Lecture notes on a helical minibinder against the N-terminal domain of DjlA

The surface that this binder covers is made of several helices and one short loop on the N-terminal domain of the co-chaperone DjlA. It offers nonpolar and aromatic side chains to pack against, with charged residues of both signs among them. The binder is a 66-residue helical protein that lays its first two helices over most of this patch. Every structure and every outcome below was computed, not measured, so experiments might disagree.

Target sequence, DjlA N-terminal domain: MKTIDWTRDELVAYILLFAAHSDFKEDNHERNVIISKVDMQTFQEIHDEFDSDNDYQGIQKIMLSLRQHGYDKDDVEILLADIKVLFFSDGEFNVNEQNMLRSLERLFKTL

Starting binder sequence: SPDEEADRQFALLTPEELIKALLISLENARIVRKYGLGSPEGKASSRKAGAQIDRINSRAVRRANQ

The two are predicted to dock like this:
């Protein structure tokens, strides 16, 4: 069975890329938010992996890694806050972003 | 409010339904990112995504009322 060999920083970078992919904002702004959380080499390696994954693969990897790292309720709240910062960076929060956040929030609560 | 109603509906979804909703939102985002939210392609994609999620939520609400 395939396992996810991500550090916590790599997991966070992947999740933020996953969320940012749906965002209509500038690539530079999204990149700056993510690299404030991880170093540049981690960003590049994870970005390459993200580009090669389809959406379903991405969701499955994220959920597996969150379980493997033992994310608790407090960890999840911090993570959701970071995703919200990404979505709210231009002051707008469209229905698609709202629904993605609702889905992510509920999924993360199943951990 | 519309936001509170959406929150209540999503609370009724199974993990499988949540993944389906997320996949729908991601595909819509990809199309909108490529063509623009106001483009014919972006608008059509957003209407389709909305309808698909509404069907998922409606099914969940009916299930909860049984």
């Amino acid at each position: 069975m395939k396992t996810i060999d991500w550090t916590r920083d790599e997991l966070v970078a992947y999740i933020l890329l996953f969320a940012a992919h749906s965002d209509f904002k500038e690539d530079n702004h999204e990149r700056n938010v993510i690299i404030s959380k991880v170093d540049m080499q981690t960003f590049q390696e994870i970005h390459d992996e993200f580009d090669s994954d389809n959406d379903y693969q991405g969701i499955q990897k994220i959920m597996l890694s969150l379980r493997q790292h033992g994310y608790d309720k407090d960890d999840v709240e911090i993570l959701l806050a970071d995703i919200k910062v990404l979505f709210f960076s231009d002051g707008e929060f469209n229905v698609n972003e709202q629904n993605m956040l609702r889905s992510l929030e509920r999924l993360f609560k199943t951990l | 409010s519309p936001d509170e109603e959406a929150d209540r509906q999503f609370a009724l979804l199974t993990p499988e339904e949540l993944i389906k909703a997320l996949l729908i939102s991601l595909e819509n985002a990809r199309i909108v990112r490529k063509y623009g939210l106001g483009s014919p392609e972006g608008k059509a994609s957003s209407r389709k995504a909305g309808a698909q999620i509404d069907r998922i939520n409606s099914r969940a609400v009916r299930r909860a009322n049984q």

On the target, the nonpolar part of the surface included F18, I59, M100, L104 and L107, with Y56 nearby. The loop carried F24, and the charged residues included D55, R102 and R106. In the starting design, D3 and D7 on the binder's helix 1 formed salt bridges with the target's R102, and F10 packed beside them. Helix 2 supplied the nonpolar centre through L18, I19, L22, L23 and L26. Further along that helix, R30 paired with the target's D55, and R33 reached the backbone around the loop. The mutations that follow were tried one at a time, each on the best design so far.

The first design carried A21L, in the binder's helix 2. Scoring A21L suggests much poorer binding to the target than the starting design. A21 had made only slight contact with the target's S103, whereas L21 packed against N99. Elsewhere, S25 lost its backbone hydrogen bond to N96 and its packing on M100. A plausible reason is that the larger side chain was poorly accommodated here, its new contact notwithstanding. The starting design remained the best so far.

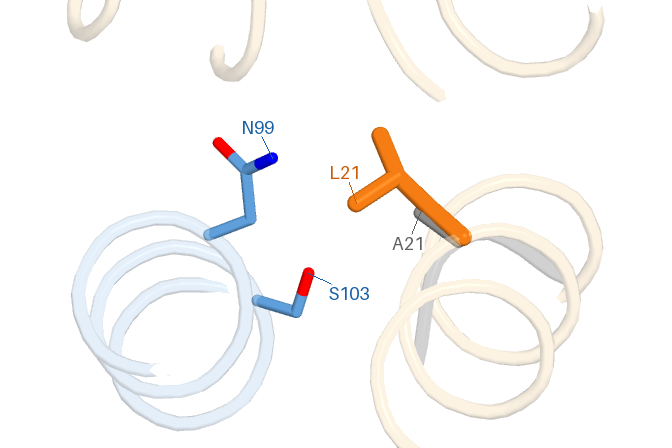
Close-up of A21L with the target's N99 and S103; the old side chain is gray, the new one orange and the target's residues blue. Dashes in these pictures mark polar contacts in a single prediction; a bond that most other predictions lack is treated as absent in the text.

The next design carried S46I, in helix 3. S46I likely makes the binder, relative to the best design so far, a tighter binder. S46 had no lasting contact with the target, while I46 packed on F24 in the target's loop. Isoleucine is nonpolar and larger than serine, so it probably suits an aromatic neighbour better. Some contacts shifted in helix 2 as well, with L26 now reaching H21 and N28 reaching F24. S46I was kept, and the later designs were built on it.

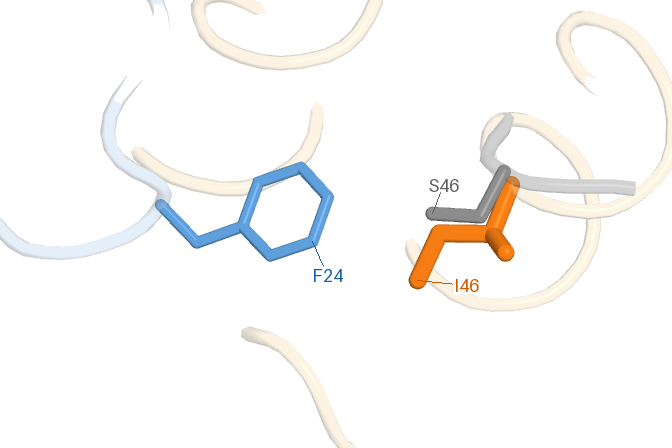
Close-up of S46I with the target's F24.

Position 21 was then revisited with A21G. It is A21G whose consequences for binding are reported here: binding is predicted to hold. The slight contact between A21 and the target's S103 disappeared, since glycine has no side chain to offer. Losing so small a contact probably cost little. Taken with A21L, this suggests that position 21 tolerates a small residue but not a bulky one. The mutation was not carried forward.

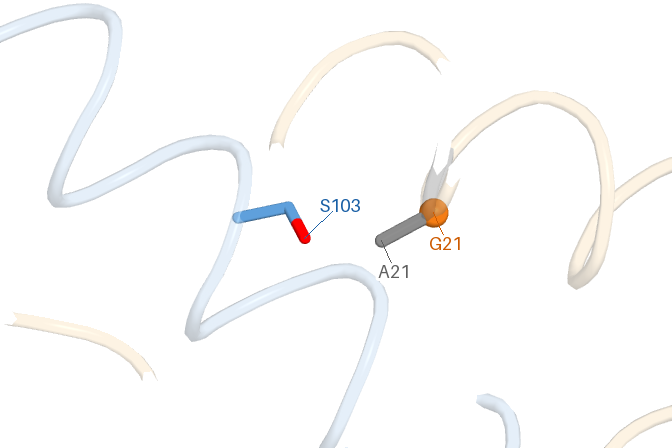
Close-up of A21G with the target's S103.

L23F changed a residue in the middle of helix 2. Scoring L23F suggests essentially unchanged binding to the target. L23 had packed on the target's D55, Y56 and I59, and F23 packed on the same three residues. The aromatic ring therefore replaced the leucine without opening new ground, although the neighbouring I19 lost its packing on Y56 and I59. One nonpolar side chain probably did the work of the other. The best design so far kept its leucine.

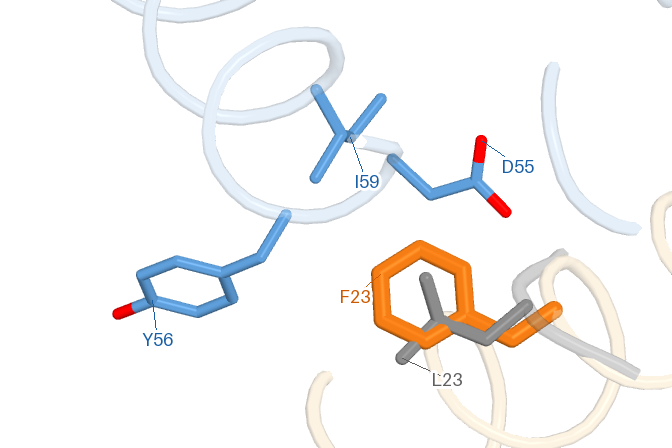
Close-up of L23F with the target's D55, Y56 and I59.

L22F was made at the adjacent position, which faces the nonpolar centre of the target site. L22F likely makes the binder, relative to the best design so far, a much looser binder. L22 had packed on I59, M100, S103 and L104 of the target. F22 kept most of these and added F18, but lost S103. Nearby, S25 gave up its backbone hydrogen bond to N96. Phenylalanine is bulkier than leucine, and its size may have been the difficulty. The mutation was dropped.

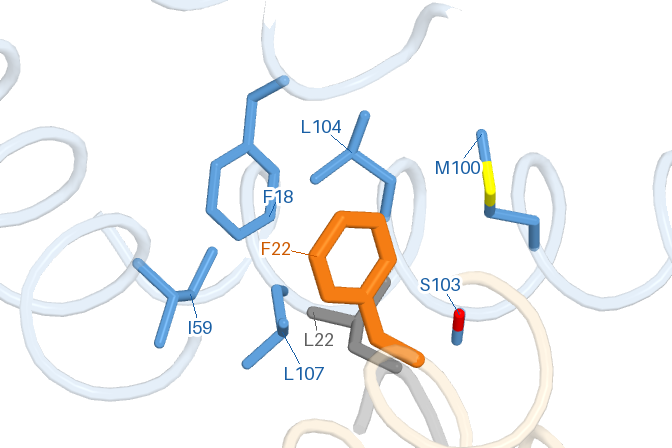
Close-up of L22F with the target's F18, I59, M100, S103, L104 and L107.

L22W placed a still larger aromatic side chain at the same position. It is L22W whose consequences for binding are reported here: binding is predicted to worsen greatly. W22 touched more of the target than L22 had, adding F18, L107 and F108 while losing S103. Farther along the helix, however, L26 and R33 lost their packing on H21, and N28 lost F24. As with L22F, excess bulk is a reasonable suspect, and a longer list of contacts was no guarantee of a better design. Leucine stayed at position 22.

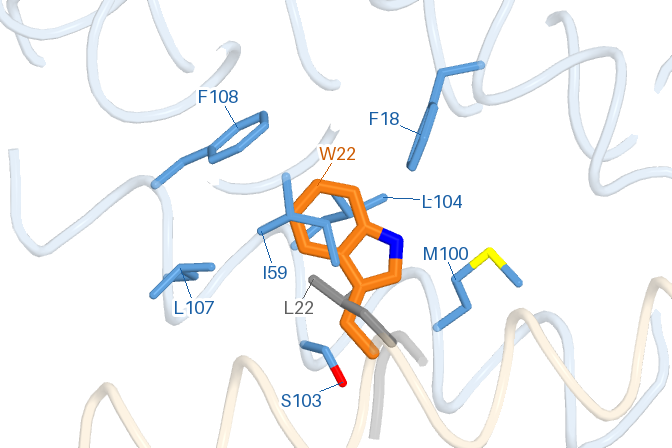
Close-up of L22W with the target's F18, I59, M100, S103, L104, L107 and F108.

P15L lay early in helix 2. Scoring P15L suggests much poorer binding to the target. Neither P15 nor L15 did more than graze the target's L107, so the direct contact hardly changed. L18, one turn further on, lost its packing on S103 and L107. Proline is more rigid than leucine, and that may matter to the binder's own shape, but the contacts do not settle the cause. The proline was retained.

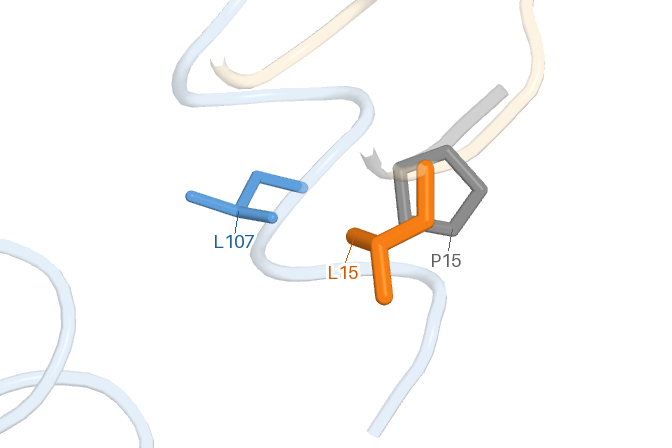
Close-up of P15L with the target's L107.

R30M removed a positive charge from helix 2. R30M likely makes the binder, relative to the best design so far, a looser binder. R30 had formed a salt bridge with the target's D55, and M30 made no lasting contact with the target at all. Methionine is uncharged and cannot replace that pairing, which is the likeliest reason for the loss. The arginine stayed.

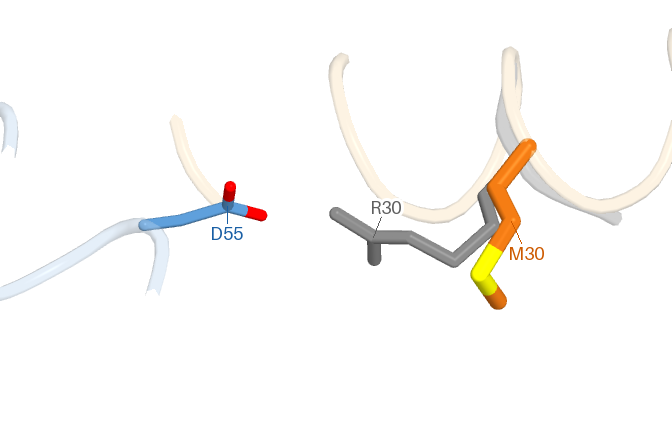
Close-up of R30M with the target's D55.

R33H altered the other arginine near the target's loop. It is R33H whose consequences for binding are reported here: binding is predicted to worsen. The side chain of R33 had hydrogen-bonded to the backbone of A20 and D23 while packing on H21, F24 and E26. H33 kept only the packing on F24. The lost hydrogen bonds probably account for part of the decline, though L26 and N28 also lost contacts. The best design so far was unchanged.

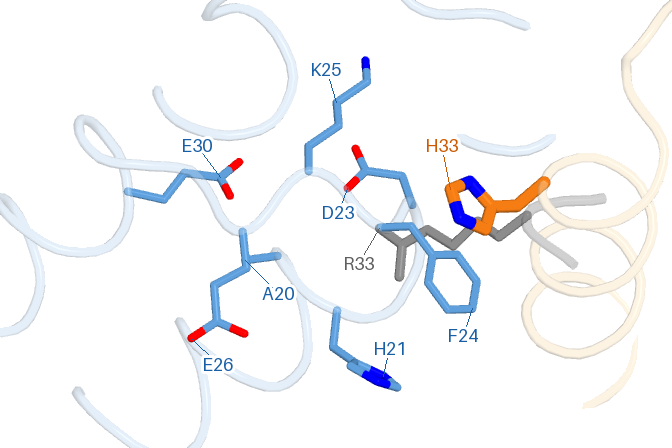
Close-up of R33H with the target's A20, H21, D23, F24, K25, E26 and E30.

L37M changed a residue in a loop of the binder. Scoring L37M suggests essentially unchanged binding to the target. L37 packed on the target's F24, and M37 did the same. Both side chains are nonpolar and similar in size, so the exchange probably made little difference to the aromatic ring beside them. The leucine was left in place.

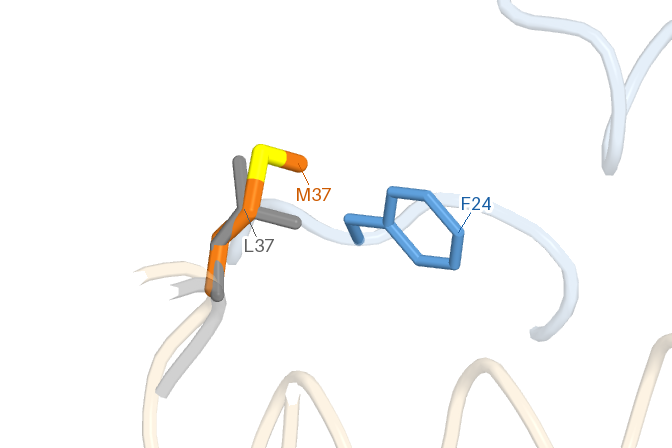
Close-up of L37M with the target's F24.

L18I was a subtle mutation near the start of helix 2. L18I likely makes the binder, relative to the best design so far, neither tighter nor looser. Leucine and isoleucine both packed on S103, R106 and L107 of the target. The backbones of F10, A11 and L13 also gained hydrogen bonds to R106, yet no predicted benefit followed. The two side chains have the same number of atoms and the same nonpolar character, which fits the even result. L18 was kept.

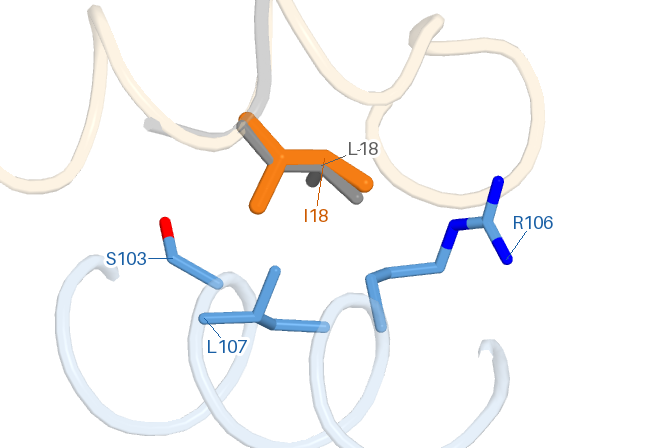
Close-up of L18I with the target's S103, R106 and L107.

L22I returned to the centre of helix 2. It is L22I whose consequences for binding are reported here: binding is predicted to improve. I22 kept the leucine's packing on I59, M100, S103 and L104 of the target, and added F18. That extra contact cannot be the whole explanation, because L22F and L22W gained it too and fared badly. Isoleucine adds no bulk over leucine but branches closer to the backbone, a shape that may suit this spot. L22I joined S46I in the best design so far.

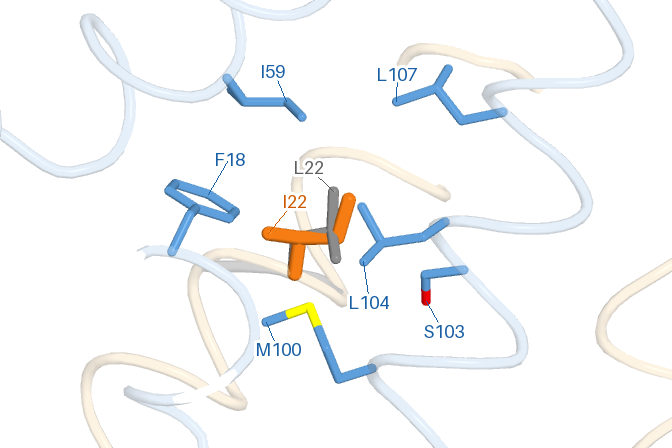
Close-up of L22I with the target's F18, I59, M100, S103, L104 and L107.

I22N then tested a polar side chain at the same position. Scoring I22N suggests much poorer binding to the target. N22 gained a hydrogen bond to the target's S103 and still packed on F18, but gave up its packing on I59, M100 and L104. The backbone of S25 also lost its hydrogen bond to N96. A polar amide is probably a poor match for such nonpolar surroundings, and one hydrogen bond did not make up for it. Isoleucine remained.

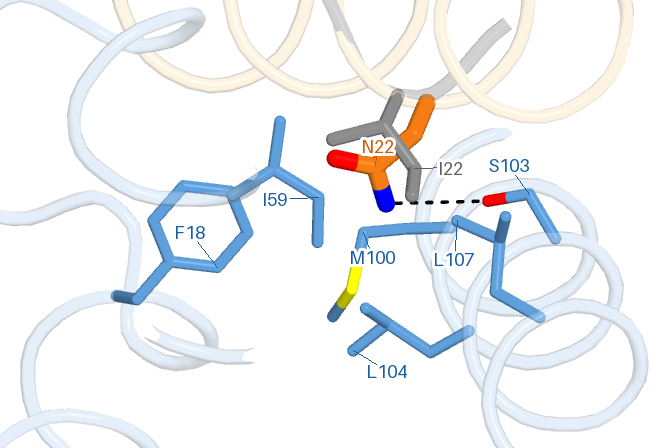
Close-up of I22N with the target's F18, I59, M100, S103, L104 and L107.

L23V trimmed the neighbouring nonpolar residue. L23V likely makes the binder, relative to the best design so far, neither tighter nor looser. Both L23 and V23 packed on the target's D55 and Y56, while A29 lost its contact with F24. Valine is smaller than leucine but equally nonpolar, and that appears to have been enough. Together with L23F, this points to a position that accepts a range of nonpolar sizes. The leucine stayed.

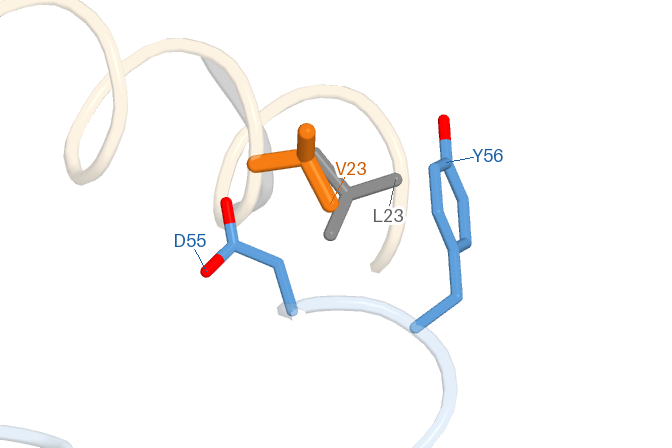
Close-up of L23V with the target's D55 and Y56.

D7R reversed a charge on helix 1. It is D7R whose consequences for binding are reported here: binding is predicted to hold. D7 had formed a salt bridge with the target's R102, and R7 formed one with E105 instead. The target presents both signs of charge here, so one pairing probably stood in for the other. The best design so far kept its aspartate.

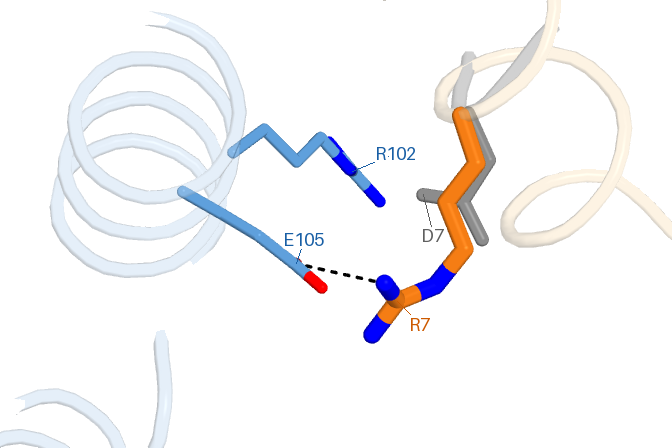
Close-up of D7R with the target's R102 and E105.

R33Q gave the loop-facing position an uncharged polar side chain. Scoring R33Q suggests essentially unchanged binding to the target. The side chain of R33 had hydrogen-bonded to the backbone of H21 and D23 and packed on F24, K25 and E26. Q33 kept the hydrogen bond to D23 and the packing on F24 and E26. R33H had kept no such hydrogen bond and was predicted to be worse, so retaining this one may be what mattered. The arginine was not replaced.

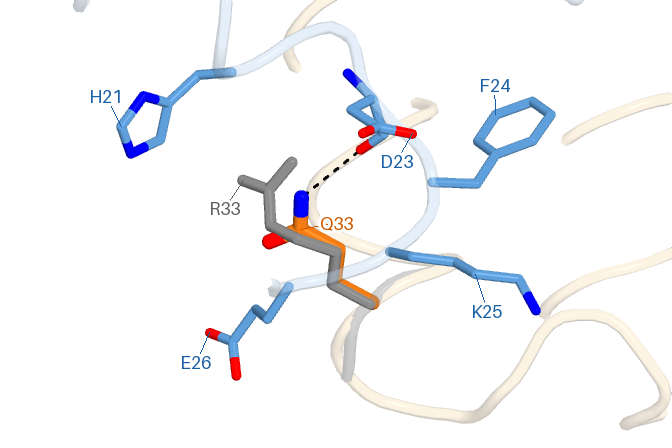
Close-up of R33Q with the target's H21, D23, F24, K25 and E26.

I22V shortened the side chain at position 22. I22V likely makes the binder, relative to the best design so far, neither tighter nor looser. V22 packed on only F18 and M100 of the target, where I22 had also reached I59, S103 and L104. I19 gained packing on L107 and S25 on M100, which may have offset the loss. Valine is also nonpolar and branched close to the backbone, like isoleucine. The mutation was not adopted.

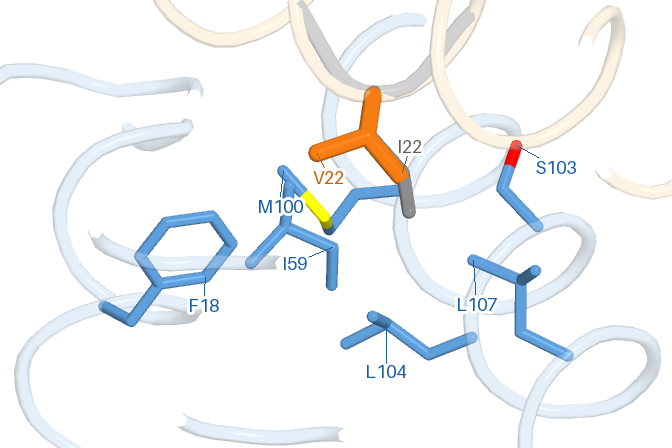
Close-up of I22V with the target's F18, I59, M100, S103, L104 and L107.

The best design overall was therefore the starting binder with S46I and L22I, and it is predicted to bind far better than the start.

Best binder sequence: SPDEEADRQFALLTPEELIKAILISLENARIVRKYGLGSPEGKASIRKAGAQIDRINSRAVRRANQ

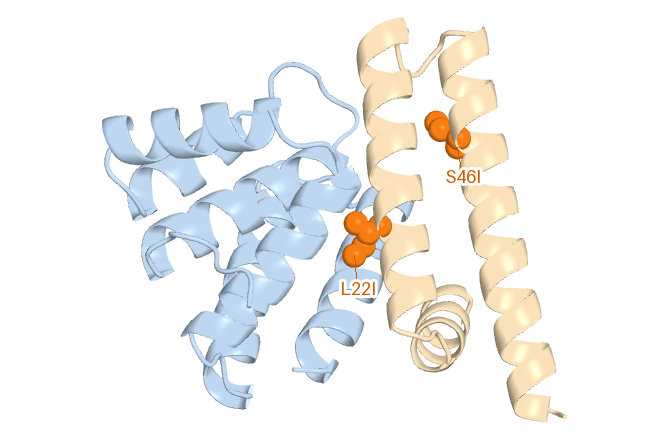
The whole final complex, with the target pale blue, the binder pale orange and the side chains that differ from the start shown as orange spheres.

What this target appears to want, as far as the predictions go, is a nonpolar centre with charged and polar contacts around it. Position 22 of the binder is the most demanding. It faces F18, I59, M100, S103 and L104, and the predictions favor isoleucine, with valine about equal, leucine somewhat behind, and phenylalanine, tryptophan and asparagine far behind. A compact nonpolar side chain is the safest choice there. Positions 18 and 23 also call for nonpolar side chains, but are less particular about which one, at least among those tried.

Beside the target's loop, F24 favors nonpolar company. Isoleucine at position 46 was predicted to help, and leucine or methionine served equally at position 37. At position 33, a side chain that can hydrogen-bond to the loop's backbone is favored: arginine and glutamine did equally well, histidine less so. Position 30 favors a positive charge opposite D55, although only methionine was tried in its place. Position 7 accepted either charge, since R102 and E105 each offered a partner.

The predictions also advise against bulk at position 21, where glycine matched alanine but leucine was much worse, and against replacing the proline at position 15 with leucine, for reasons the contacts leave open. D3, F10 and L26 touch the target in the final model but were never varied, so their importance remains untested. The broader lesson is to judge a side chain by its fit and character, because several designs gained contacts and were still predicted to bind worse.